The target is the archaeal ribonuclease VapC9, and the binder is a nanobody, numbered sequentially along its chain.

Target sequence: MKKILLDANFLLLPFESKLDLFGEIERIVGEPHSFFTTKSVKLELERFADLKNKKAVAAGCALSYLLPKIALIEDAGYADDSLFALAKKEKFIVCTNDAGLRSRLRAEKIPTIIMRNHKLALL

Starting nanobody: QVQLQESGGGLVQAGGSLRLSCTVSGRTLSDSTVGWFRQAAGKGREFVAAMVTRYNYTYHTDSVKGRFTISKDSAKNTMYLQMNSLKPEDTAVYYCAHGDVFDYGTDPDDFLNWGQGTQVTVSS

Here is the predicted structure of the unmutated complex.
Amino acid sequence: MKKILLDANFLLLPFESKLDLFGEIERIVGEPHSFFTTKSVKLELERFADLKNKKAVAAGCALSYLLPKIALIEDAGYADDSLFALAKKEKFIVCTNDAGLRSRLRAEKIPTIIMRNHKLALL
Amino acid sequence: QVQLQESGGGLVQAGGSLRLSCTVSGRTLSDSTVGWFRQAAGKGREFVAAMVTRYNYTYHTDSVKGRFTISKDSAKNTMYLQMNSLKPEDTAVYYCAHGDVFDYGTDPDDFLNWGQGTQVTVSS
Repeated sequence: MKKILLDANFLLLPFESKLDLFGEIERIVGEPHSFFTTKSVKLELERFADLKNKKAVAAGCALSYLLPKIALIEDAGYADDSLFALAKKEKFIVCTNDAGLRSRLRAEKIPTIIMRNHKLALL
Repeated sequence: QVQLQESGGGLVQAGGSLRLSCTVSGRTLSDSTVGWFRQAAGKGREFVAAMVTRYNYTYHTDSVKGRFTISKDSAKNTMYLQMNSLKPEDTAVYYCAHGDVFDYGTDPDDFLNWGQGTQVTVSS
């Protein structure tokens, strides 16, 4: 059972584009899997939802529509640090486009899903 | 071509309620953002509430939160604004606005199509 760990910006993608996030991940992983995110990512989305811009609407959609469909891991601290620590401790595939987090994950050889040219790719 | 027709405006006493309707033609409500704006005399159009219809997600300006509720009837291709606990400062022309699913926001420039408006007057 593969474990897919999503950052905040990945949870926004379905509401900022026509991307079928779960369907695209299923296609590129090709194995049984479960979706996860963290309490700190949820808090980050809640902060986005308090803004007065289009990102706030996308975050609201993610919180109301996507979050109920994925497992929430309790954590503390900053979202990127927590995602990295979880991925080091357990076998996760991490979904992120953040350059800093990607660099840290690559250094630890942790598999990563990115969005490049409107497509998802497993690194 | 998308066309919007508002109805349901009128005169009401403070504390009362009204329900506005916006019938959309030329396009189904699916995959849309439909919102309500209002314009008080001598002011610009201000955001009231909207729905991203694909996800049934609604959002409101702070001053109407808890008092106004936006909803839809997909069979009638109609959006509603239920306005409760009305105040004199809610007096305005109310406009329905339509955009595609990604044309959401709170700025009038985020929306593509507009109705002609319906007057709501709240007396003290």

All structures and effects on binding described here were computed, and none was measured.

## Variant 1: Y104→Q

According to the model, Y104→Q probably left affinity for the target about the same. Y104, in the binder's CDR3 loop, hydrogen-bonded to the backbone of target F15 and lay against target K54, V57 and A58. Glutamine kept the hydrogen bond and the V57 contact, which suggested that the other two contacts mattered little in this setting. The starting nanobody remained the working design.

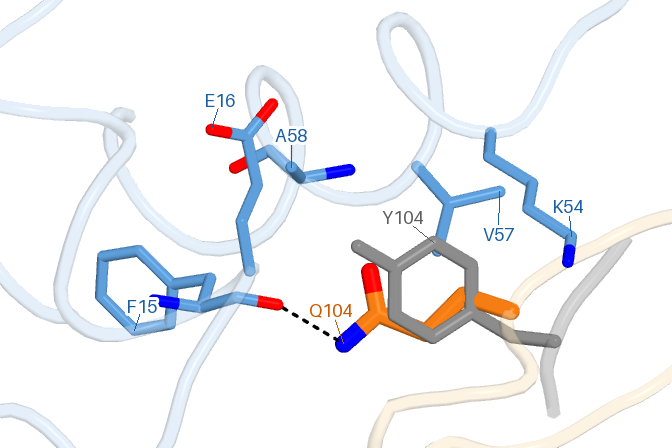
Y104→Q near target F15, K54, V57 and A58, with the old side chain in gray, the new one in orange and target residues in blue. These views use one predicted model apiece and draw its polar contacts as dashes; the text follows the consensus of the predictions, so the two can differ.

## Variant 2: T53→V

T53→V was a predicted improvement on the working design and was carried forward. Neither threonine nor valine at this CDR2 position made lasting contact with the target, although binder Y104 gained a contact with target F15. Replacing a hydroxyl with a methyl group may have altered how the loop sat, so the benefit was presumably indirect.

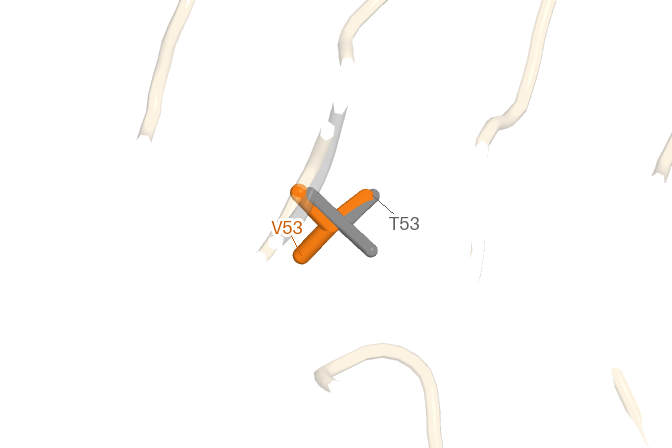
T53→V, with no target residue close enough to be drawn.

## Variant 3: D110→W

Modelled with the target, the D110→W variant appeared to be a far weaker binder and was dropped. D110, in CDR3, had rested against target K54 and formed a salt bridge with it. With tryptophan, the model found no reliable arrangement of the complex. Both the lost negative charge and the added bulk could have contributed.

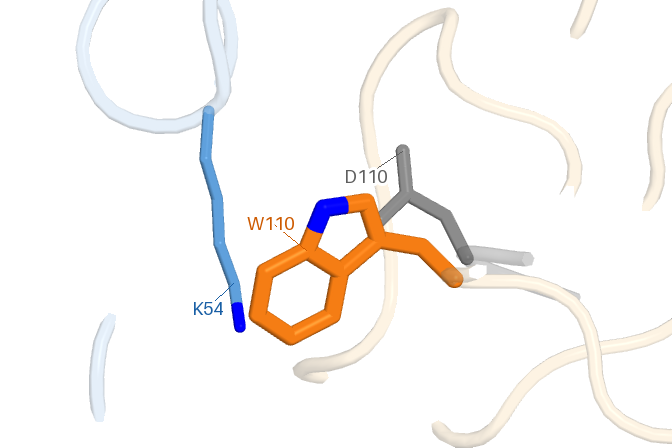
D110→W beside target K54.

## Variant 4: Y57→M

The model indicated that Y57→M probably lowered affinity sharply, so tyrosine stayed. Binder Y57, in CDR2, covered target V57, G60 and C61 on the face of a helix. Glycine's lack of a side chain leaves a shallow surface that can suit a flat ring. Flexible methionine may have covered it poorly, though the variant gave no dependable complex to inspect.

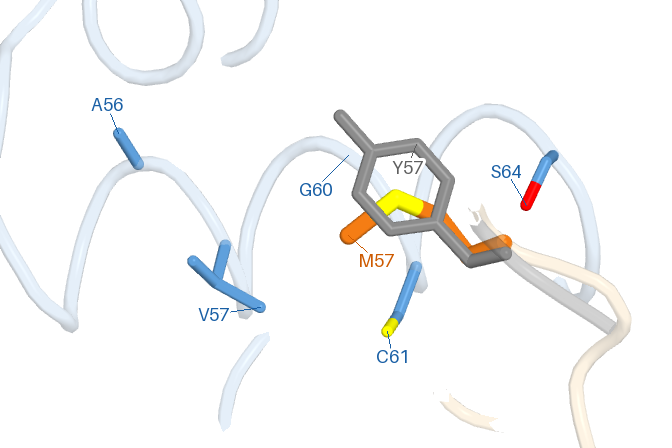
Y57→M beside target A56, V57, G60, C61 and S64.

## Variant 5: Y57→W

Y57→W marked a large predicted regression from the working design and was discarded. Tryptophan offered an aromatic surface for the same patch of target V57, G60 and C61, yet this variant could not be placed confidently either. Together with the methionine result, this implied a need for tyrosine's particular size and shape, or perhaps its hydroxyl.

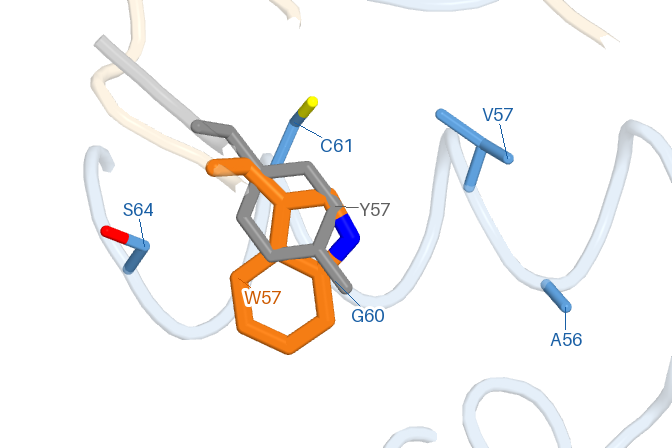
Y57→W beside target A56, V57, G60, C61 and S64.

## Variant 6: Y104→H

The Y104→H variant seemed a weaker binder in the modelled complex and was not kept. Histidine preserved the hydrogen bond to the target F15 backbone and the contacts with target K54 and V57, but exchanged packing against F15 for a contact with A58. The lost packing may have mattered. However, glutamine had been tolerated without it before T53→V, so the contacts did not fully explain the result.

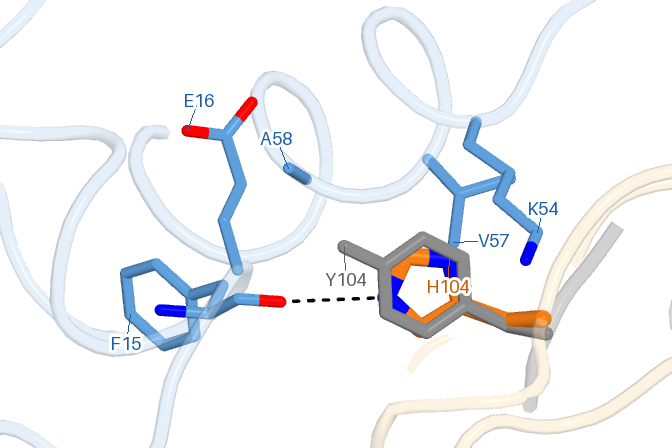
Y104→H among target F15, E16, K54, V57 and A58.

## Variant 7: F102→D

By the model's estimate, F102→D probably reduced affinity, and it was set aside. F102, in CDR3, had lain across target F15, E16, S17 and K18, where a helix runs into a loop. Aspartate kept only K18 of these, forming a salt bridge with it, and added a backbone hydrogen bond to target K54. The new polar bonds apparently did not repay the lost packing, perhaps because an exposed charge pair competes with water.

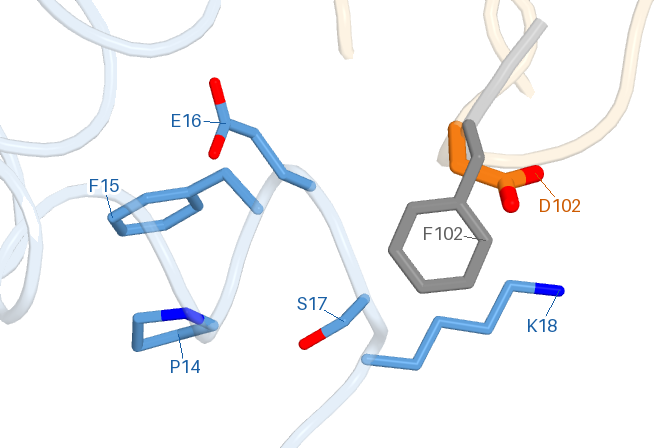
F102→D beside target P14, F15, E16, S17 and K18.

## Variant 8: D110→G

Against the working design, D110→G was a predicted step back, and aspartate was retained. Glycine lost the salt bridge and all sustained contact with target K54, while binder Y104 lost its packing against target F15. Since a tiny replacement and a bulky one had both fared worse, the charge pair probably contributed, although glycine may also have loosened the loop.

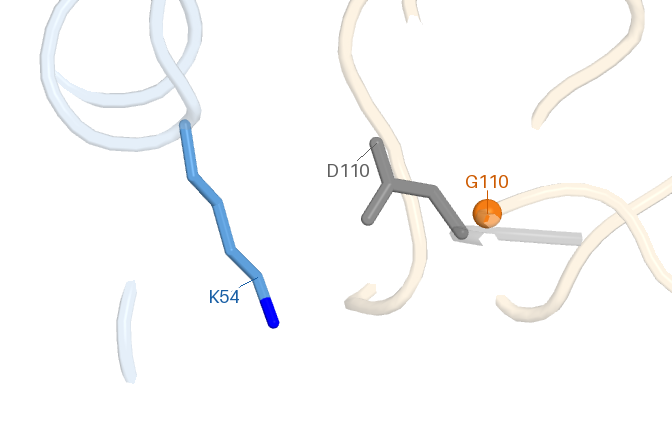
D110→G beside target K54.

## Variant 9: Y104→K

In complex with the target, the Y104→K variant was modelled as a weaker binder and was not adopted. Lysine kept the hydrogen bond to the target F15 backbone but packed only against target V57, and binder F102 also lost touch with F15. Glutamine had made the same direct contacts without a penalty, so lysine's positive charge near target K54, or the disturbance at binder position 102, may have made the difference.

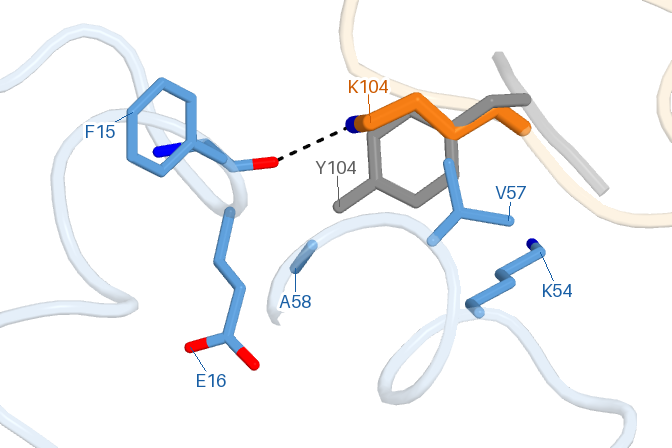
Y104→K among target F15, E16, K54, V57 and A58.

## Variant 10: F102→L

The model suggested that F102→L probably raised affinity, and it joined T53→V in the working design. Leucine met the same target residues as phenylalanine, F15, E16, S17 and K18, while neighbouring binder V101 gained a contact with K18. Set beside the aspartate result, this pointed to a preference for a nonpolar side chain, with no need for a ring. The smaller leucine may have let the loop settle closer.

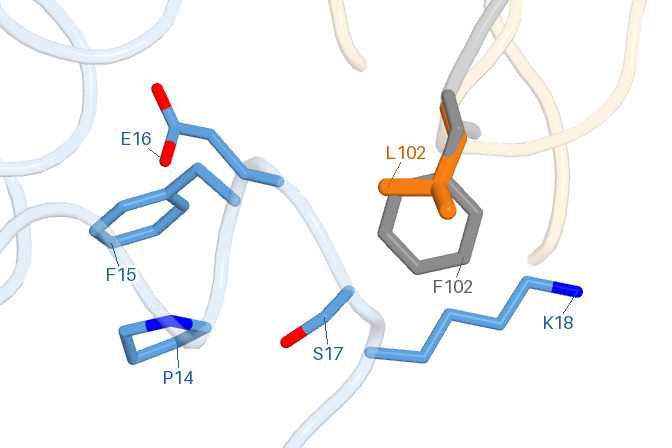
F102→L beside target P14, F15, E16, S17 and K18.

## Variant 11: Y55→N

Y55→N fell far below the working design in the prediction and was discarded. Y55, in CDR2, nestled against target F15, C61 and Y65, a largely hydrophobic cluster contributed by two helices. Asparagine gave no trustworthy model of the complex. A short, polar side chain would be expected to leave much of that surface uncovered.

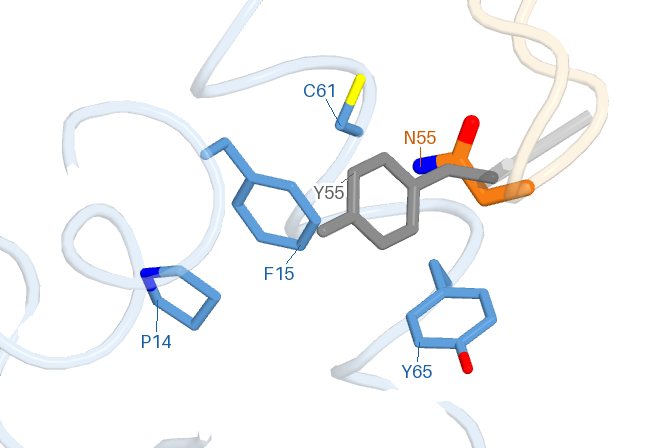
Y55→N laid onto the earlier design's pose, beside target P14, F15, C61 and Y65.

## Variant 12: Y59→T

The Y59→T variant appeared a much weaker binder when modelled, so tyrosine was kept. Y59, in CDR2, had packed only against target V57, yet with threonine the model could not settle on a binding mode. That modest contact hardly explained so large a loss. The ring may also have supported neighbouring binder residues.

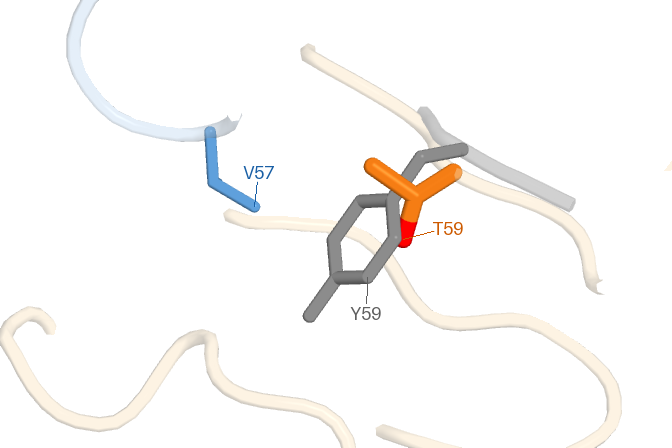
Y59→T beside target V57.

## Variant 13: Y55→T

In the model, Y55→T probably cost a great deal of affinity, and it was not carried forward. Threonine still touched target F15, C61 and Y65, although binder Y104 lost a backbone hydrogen bond to target K54. Reaching the same neighbours was evidently not enough, plausibly because a small branched side chain buries much less surface than a ring.

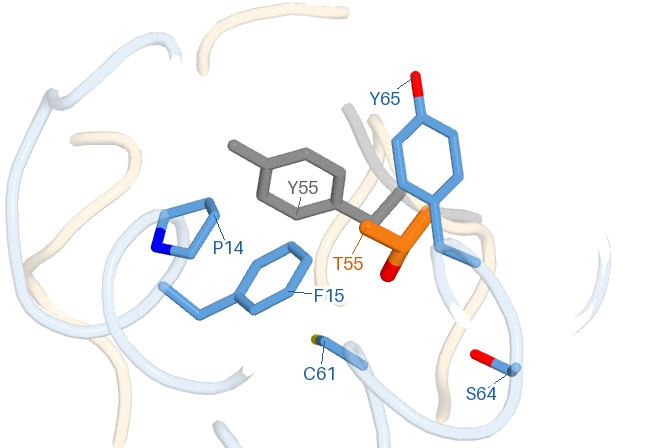
Y55→T beside target P14, F15, C61, S64 and Y65.

## Variant 14: Y55→M

Y55→M was a steep predicted decline from the working design and was dropped. Methionine was longer and more hydrophobic than the earlier replacements, but produced no convincing complex in which to see it meet target F15, C61 and Y65. Taken together, the results at this position suggested that the cluster favored a broad, rigid ring over hydrophobicity alone.

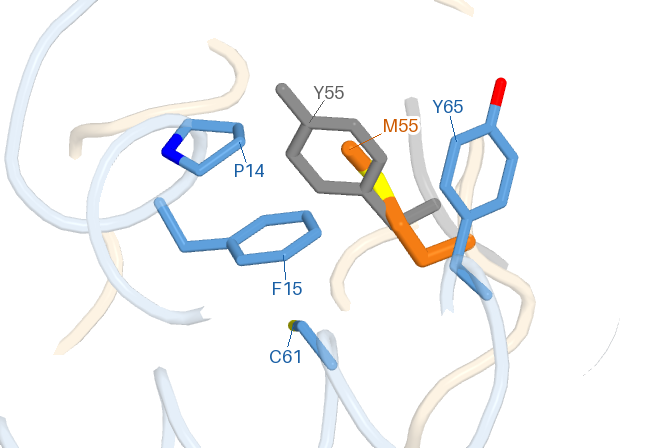
Y55→M beside target P14, F15, C61 and Y65.

## Variant 15: R54→P

Modelled with the target, the R54→P variant seemed a stronger binder and became the working design. Arginine and proline at this CDR2 position both merely grazed target Y65, so direct contacts did not account for the gain. Proline restricts the backbone and may have steadied the loop beside binder Y55. Removing a positive charge near a lysine-rich surface could also have helped.

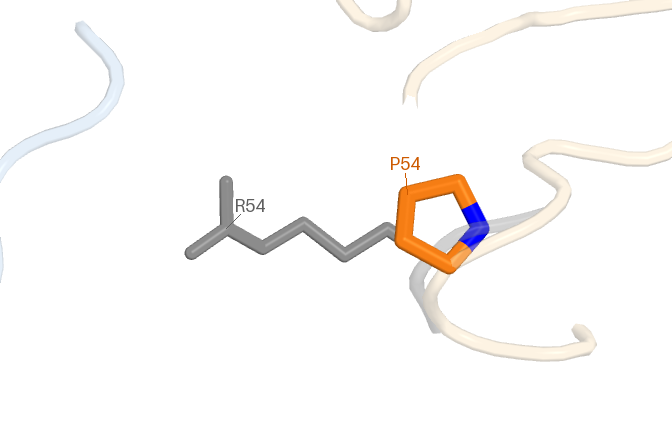
R54→P, with no target residue close enough to be drawn.

## The final design

The best design combined T53→V/R54→P/F102→L. It was predicted to bind far better than the starting nanobody, although confidence in its modelled interface was only moderate.

Final sequence: QVQLQESGGGLVQAGGSLRLSCTVSGRTLSDSTVGWFRQAAGKGREFVAAMVVPYNYTYHTDSVKGRFTISKDSAKNTMYLQMNSLKPEDTAVYYCAHGDVLDYGTDPDDFLNWGQGTQVTVSS

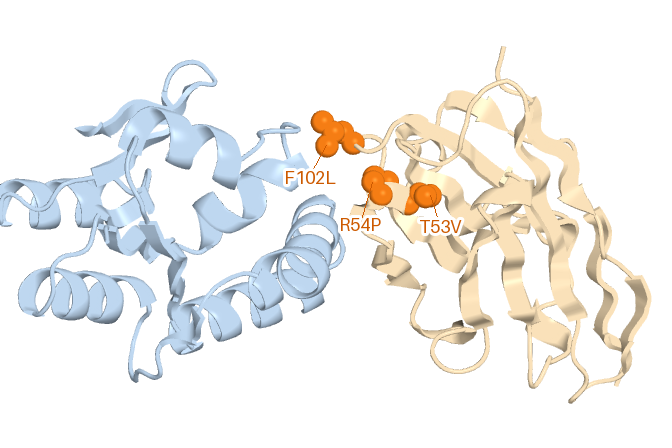
The final complex, with the target in pale blue, the binder in pale orange and the T53→V/R54→P/F102→L side chains as orange spheres.

## What the predictions favored

The predictions favored tyrosines at binder positions 55, 57 and 59, covering the target's helical surface at F15, V57, G60, C61 and Y65. Every replacement tried there, whether smaller, more flexible or larger, brought a large predicted loss. Binder V52 also touched target C61 but was never varied.

In CDR3, they favored leucine at position 102, which in the final model lay along target E16, S17 and K18, with binder V101 also against K18. Position 104 hydrogen-bonded to the target F15 backbone and suited tyrosine, with glutamine tolerated in the starting design. Binder D110 was best left acidic, paired with target K54. Framework D62 formed another salt bridge, with target K52, though its importance went untested.

The changes to avoid were replacing the CDR2 tyrosines, removing the acid at 110, trading nonpolar packing for aspartate at 102, and placing histidine or lysine at 104. The predicted gains came from refining the fit at 102 and from valine at 53 and proline at 54, which scarcely met the target and may have shaped the loop carrying the tyrosines.